Side-chain swaps in a minibinder against a bacterial DUF1653 domain

A protein surface that mixes aromatic and aliphatic side chains with charges and strand backbone poses a chemical problem: a binder must cover the greasy parts without leaving polar groups stranded away from water. The surface considered here belonged to a bacterial DUF1653 domain-containing protein, possibly one domain of a longer chain, and the binder had 94 residues.

Target sequence: MEWISFFGPRRPINGQKVYYFGEAIGVWRGRYEIHHEDLVCEHILICEENPGIVDRMDAPWWQPYEGQPKPQRPETDYPKDYPNS

Starting binder: GLSLDEAAEIIKNILKNYGYSDEVIKKVIEAIKKLDSKLKKLNGEFLVFLVNFQLENMPKDATEEEVAKALIKLIERFKERVKEKQEKELKKLQ

A model of the two together, with the target as the first chain:
């Protein structure tokens, strides 16, 4: 299954189970949520492998979790379609 | 990667394209510049993405002042994420 950039047009939906990857954190299985608190809209990755860990935007890569084993990390740390790069 | 100065310039242009006032833009840029000097290992690309994501998900009837407050709070949370990352890196040395 291919890794998808959070910076592209395809993004997870609220509550979707995903694998996500960031250079500083590695590959994790989690749940993507969009939280609104006061006017702030937060992009939240809730780690399901280690309760109490919440990741925010340190993870530009994702893929849907559909029960498959943990994939190898993407070949690059960051997607090429990073905004305004 | 982007420096924070490069990210700030990109964010300024994004806000101009949305049509926000110079006063709102100045407030947001000042908040970004407060991050800069001690946090050079920050990935400016993440900050640009977070700003775009916030703007895409704002209520369409939000006032400019509400947008400014949301973006400033987002920037403060970004600072906290960088501090957590630095703490993790220090713990890896032990």

All structures and changes in binding came from a model's predictions, and none was measured. Each candidate was built on the best design so far, the current lead, and compared with it. The starting binder could not be placed reliably on the target, so its residues had no assignable contacts.

The first candidate, E45Q/F49I, removed a charge and an aromatic ring from the binder's third helix. It was flagged for a possible loss of affinity. Its position on the target remained uncertain, and neither swap could be blamed individually.

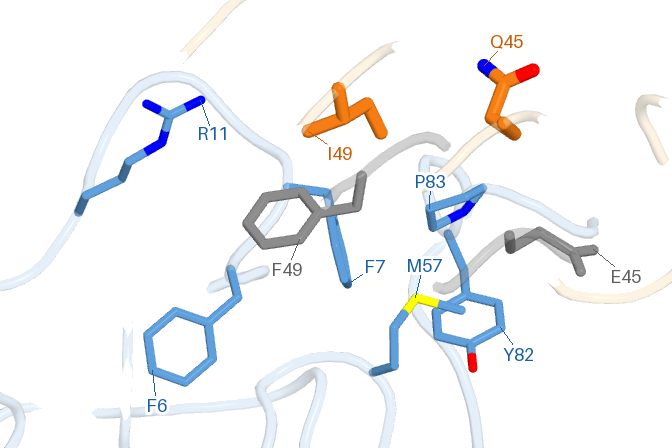
E45Q/F49I near target F7, R11 and Y82, with old side chains in gray, new ones in orange and target residues in blue. In every panel, a dashed line is a polar contact in that particular model; some don't hold up in repeat predictions, and the text doesn't count them.

A70S added a hydroxyl to a small side chain in the fourth helix. Modeling suggested that the binder lost affinity. Serine favors helices less than alanine does, but no dependable contacts were available to explain the result.

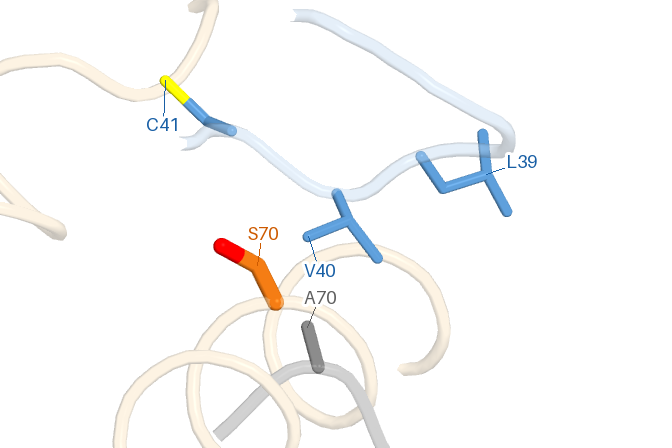
A70S with target L39, V40 and C41.

F46A cut a third-helix phenylalanine back to a methyl group. In silico, affinity was about unchanged. With neither version docked convincingly, this said little about what the ring could do in a formed interface.

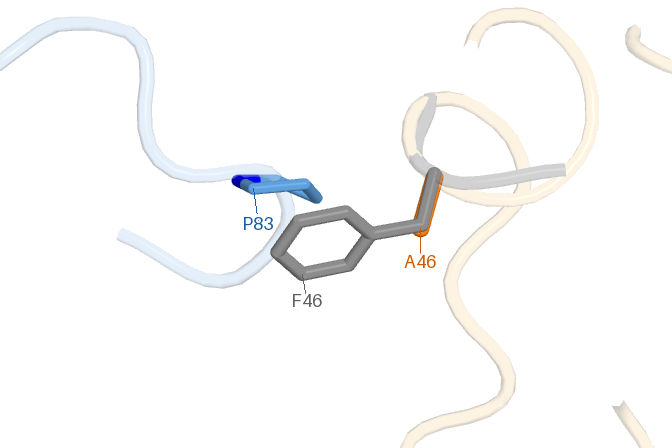
F46A near target P83, with the old binder laid onto the new pose.

F46Y/F53H/E56Q made two rings of the third helix more polar and neutralized a glutamate. The variant was predicted to bind less strongly than the current lead. No clear binding mode emerged, and the three effects could not be separated.

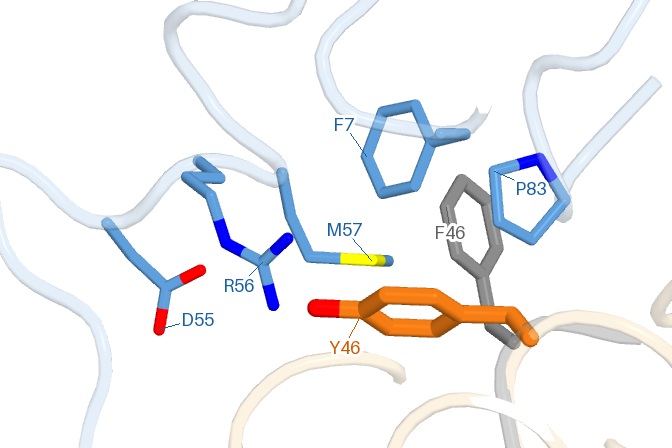
F46Y near target F7, R56 and M57, with the old binder laid onto the new pose.

Q54K replaced a neutral amide in the third helix with a longer, positively charged side chain. This was likely a poorer binder in the model. Its placement was too uncertain to suggest why.

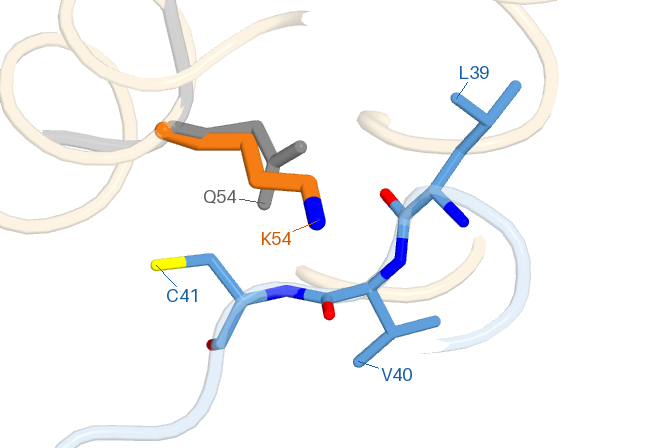
Q54K near target L39, V40 and C41, with the old binder laid onto the new pose.

F53R exchanged the neighboring aromatic ring for a flexible cation. In this model, the swap appeared to weaken binding. A preference for a hydrophobic ring was one possible reading, though no reliable contacts supported it.

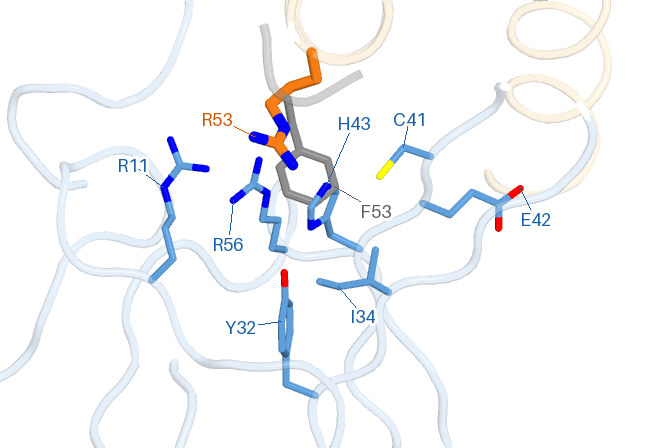
F53R with target I34, C41, E42 and H43.

L2I/F53H/Q54E combined a conservative swap near the binder's N terminus with an imidazole and an acid in the third helix. The prediction flagged a possible drop in affinity, again without a settled pose. Every candidate that had replaced binder F53 had fared worse, although only F53R tested that position alone.

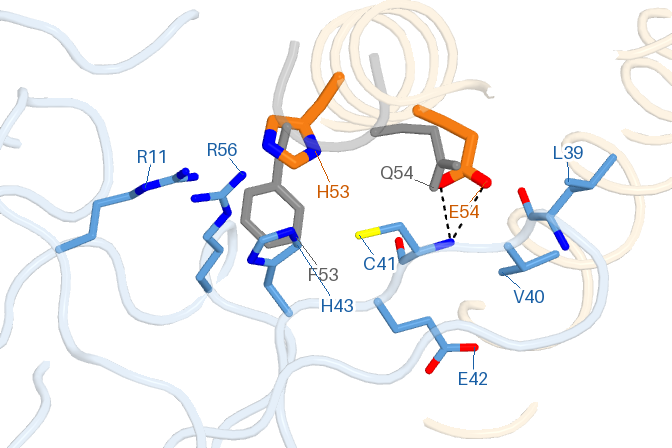
F53H/Q54E with target L39, V40, C41, E42 and H43.

K73V/R77F turned two basic residues of the fourth helix hydrophobic. Modeling pointed to lower affinity. The added nonpolar surface brought no well-defined interface, and the cause of the decline was unresolved.

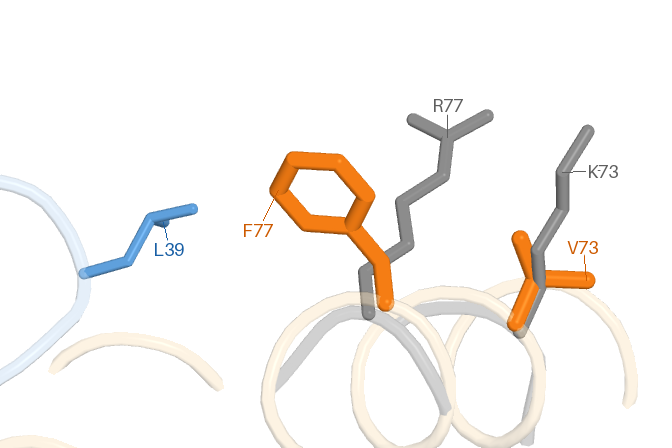
K73V/R77F near target L39, with the old binder laid onto the new pose.

N43F/E45W/F49L placed two large rings early in the third helix and removed one further along. In silico, the combination lowered affinity. This binder also lacked a trustworthy pose, leaving no contacts to interpret.

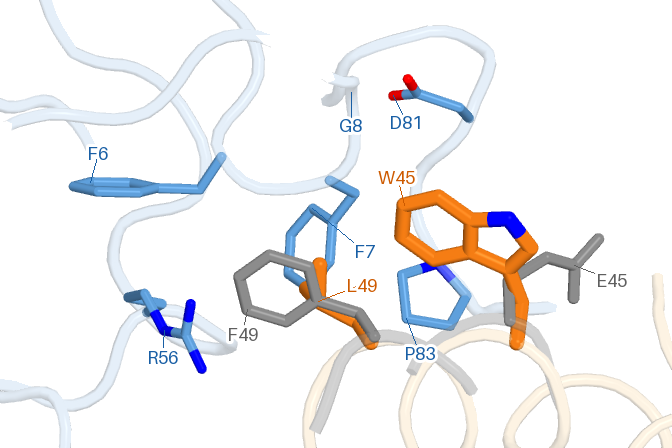
E45W/F49L near target F6, F7 and P83, with the old binder laid onto the new pose.

F46L/Q54N exchanged a ring for a branched aliphatic group and shortened an amide by one methylene. This variant was predicted to bind more strongly, and it became the current lead, the first with a credible pose. Binder L46 rested against target M57. Binder N54 hydrogen-bonded to the backbone of target L39 and C41 and lay against V40 and C41. The shorter amide may have suited the distance to that backbone, but neither swap was tested alone.

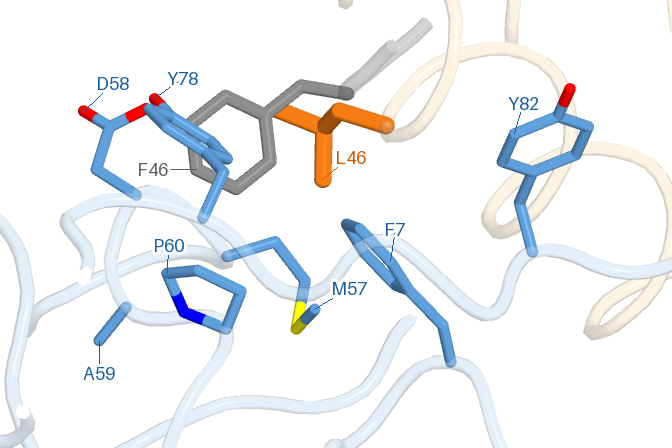
F46L with target F7, M57, A59 and P60.

N57F enlarged a third-helix residue that touched target C41. The model rated it a likely poorer binder than the current lead. The ring kept C41 and reached target I34 and H36, but binder N43 lost target Y78 and binder N52 lost target P83. The extra bulk may have shifted the helix, buying local contact at a cost elsewhere.

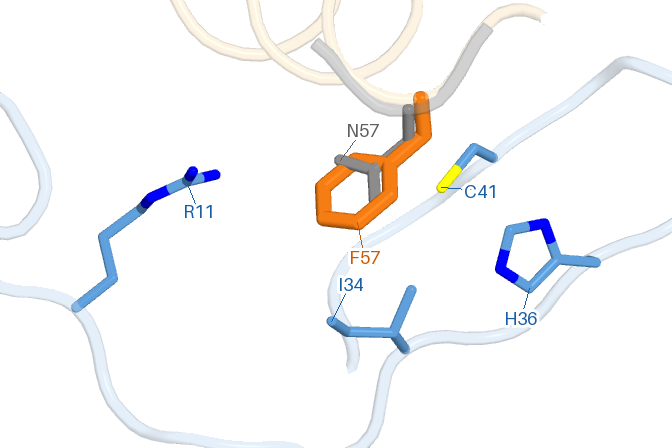
N57F with target I34, H36 and C41.

E45D/L46F/L50Y altered three positions on the same helix. In the current lead, binder E45 touched target F7 and Y82, while binder L46 and L50 both leaned on target M57. In this model, the candidate appeared better at binding, and all three swaps were carried forward. D45 kept only F7, and the restored F46 spread across target F7, M57, A59 and P60. Y50 lay against target E42 and H43 and hydrogen-bonded to the backbone of H43 and R56. Binder L42 also gained target F7, P60 and Y78, while binder N43 lost target Y78, and binder V48 and N52 lost target P83. Broader nonpolar coverage and a tyrosine anchored to backbone plausibly outweighed these losses, although no single swap could be credited.

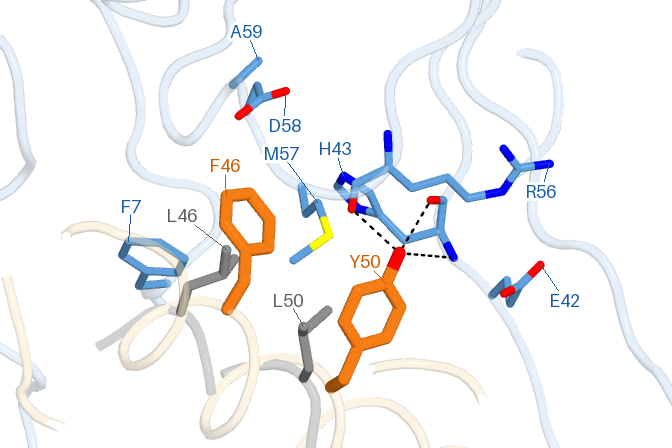
L46F/L50Y with target F7, E42, H43, R56 and M57.

G44E/K88R changed one residue each in the third and fourth helices, neither in steady contact with the target. The prediction indicated little or no effect on affinity, and the swaps were not kept. E44 found no lasting partner. R88 formed a salt bridge with target D58, while binder K85 lost contact with target M57. The gain and loss may have offset each other, or the ion pair may have been worth little against competing water.

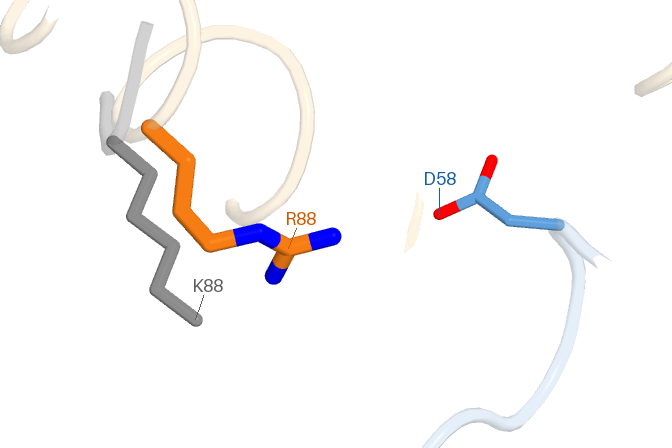
K88R with target D58.

S37G removed the side chain from a binder loop residue that had no persistent target contact. Modeling suggested a gain in affinity, and this candidate became the current lead. G37 made no steady contact either, but binder L2 now touched target D81. Glycine allows backbone angles that other residues disfavor and may have let the loop settle differently, though the contacts did not establish this.

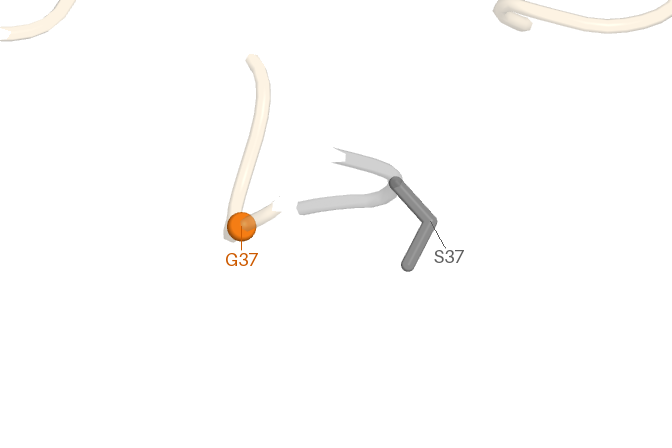
S37G with the old binder laid onto the new pose and no target residue close enough to be drawn.

F46E/V48Q made two hydrophobic binder residues polar. F46 had covered target F7, M57, A59 and P60, and V48 had touched target Y82. In silico, affinity fell sharply, and the binder no longer docked reliably. A carboxylate facing a nonpolar patch would shed its water with little compensation, a plausible cause, although V48Q may have contributed.

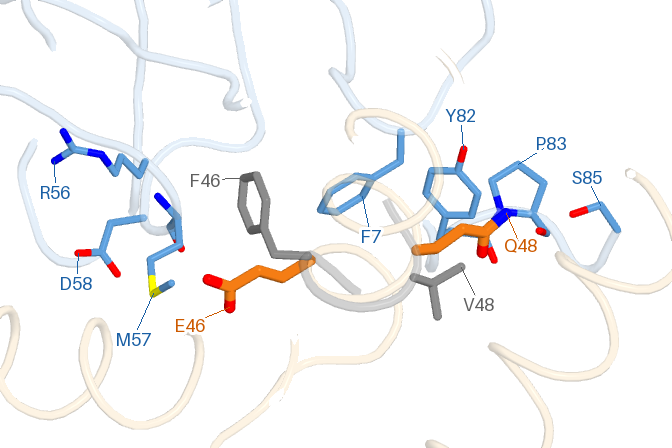
F46E/V48Q near target F7, M57 and Y82, with the variant laid onto the earlier design's pose.

D45Q/F53Y/R77M touched three parts of the interface. Binder D45 lay against target F7 and near the like-charged D81, binder F53 contacted target I34, C41, E42 and H43, and binder R77 formed a salt bridge with target E37. The variant was predicted to bind far less strongly than the current lead. Q45 kept F7 and hydrogen-bonded to the backbone of target P79 and D81, but Y53 retained only I34 and C41, and M77 traded the salt bridge for contact with target V40 and E42. Binder G1 and L2 lost target D81, binder N57 lost target C41, and binder E89 came close to the like-charged target D58. The reduced ring contact and lost ion pair may have outweighed the new hydrogen bonds, but the swaps were not separated.

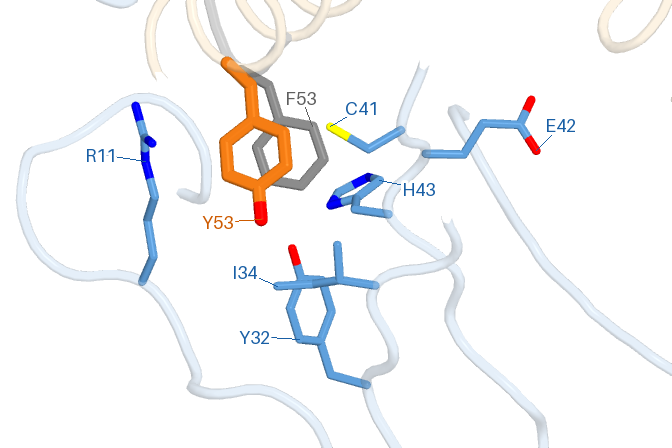
F53Y with target I34, C41, E42 and H43.

The best design overall was the lead established by S37G. It differed from the start by S37G/E45D/L50Y/Q54N, position 46 having returned to phenylalanine. It was predicted to bind far better than the starting binder, through an interface modeled with confidence.

Final binder: GLSLDEAAEIIKNILKNYGYSDEVIKKVIEAIKKLDGKLKKLNGDFLVFYVNFNLENMPKDATEEEVAKALIKLIERFKERVKEKQEKELKKLQ

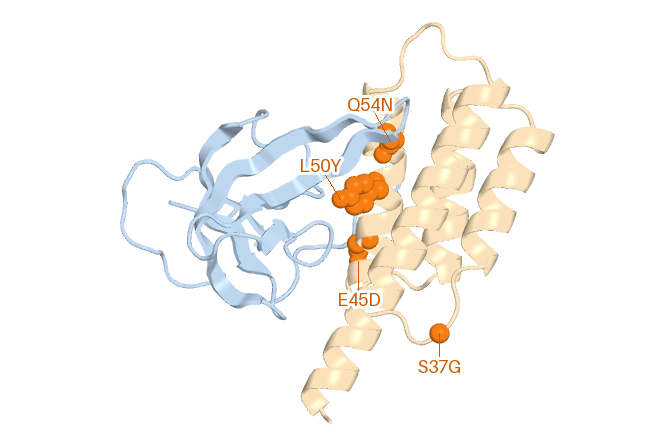
The final complex, with the target in pale blue, the binder in pale orange and side chains that differ from the start as orange spheres.

The predictions favored a third helix that combined nonpolar coverage with hydrogen bonds to target backbone. Binder L42 and F46 covered the patch around target F7 and P60, with F46 extending to M57, while binder F49 met target F7, R11 and H43, and binder F53 lay over target I34, C41, E42 and H43. These positions appeared to suit large hydrophobic side chains. Tyrosine at binder position 50 and a short amide at 54 supplied the backbone hydrogen bonds, and glycine was favored at loop position 37.

Charged partners completed the modeled interface: binder E56 paired with target R11, and on the fourth helix K73 paired with target E37 and D38, R77 with E37, R81 with E42 and K85 with D58. Many of these residues were never varied, and the others only in combination. The predictions argued against extra bulk at binder position 57 and, less directly, against an acid at 46, polar replacements for F53 and hydrophobic replacements for K73 and R77. A new contact was not enough for a predicted gain when established ones were lost with it.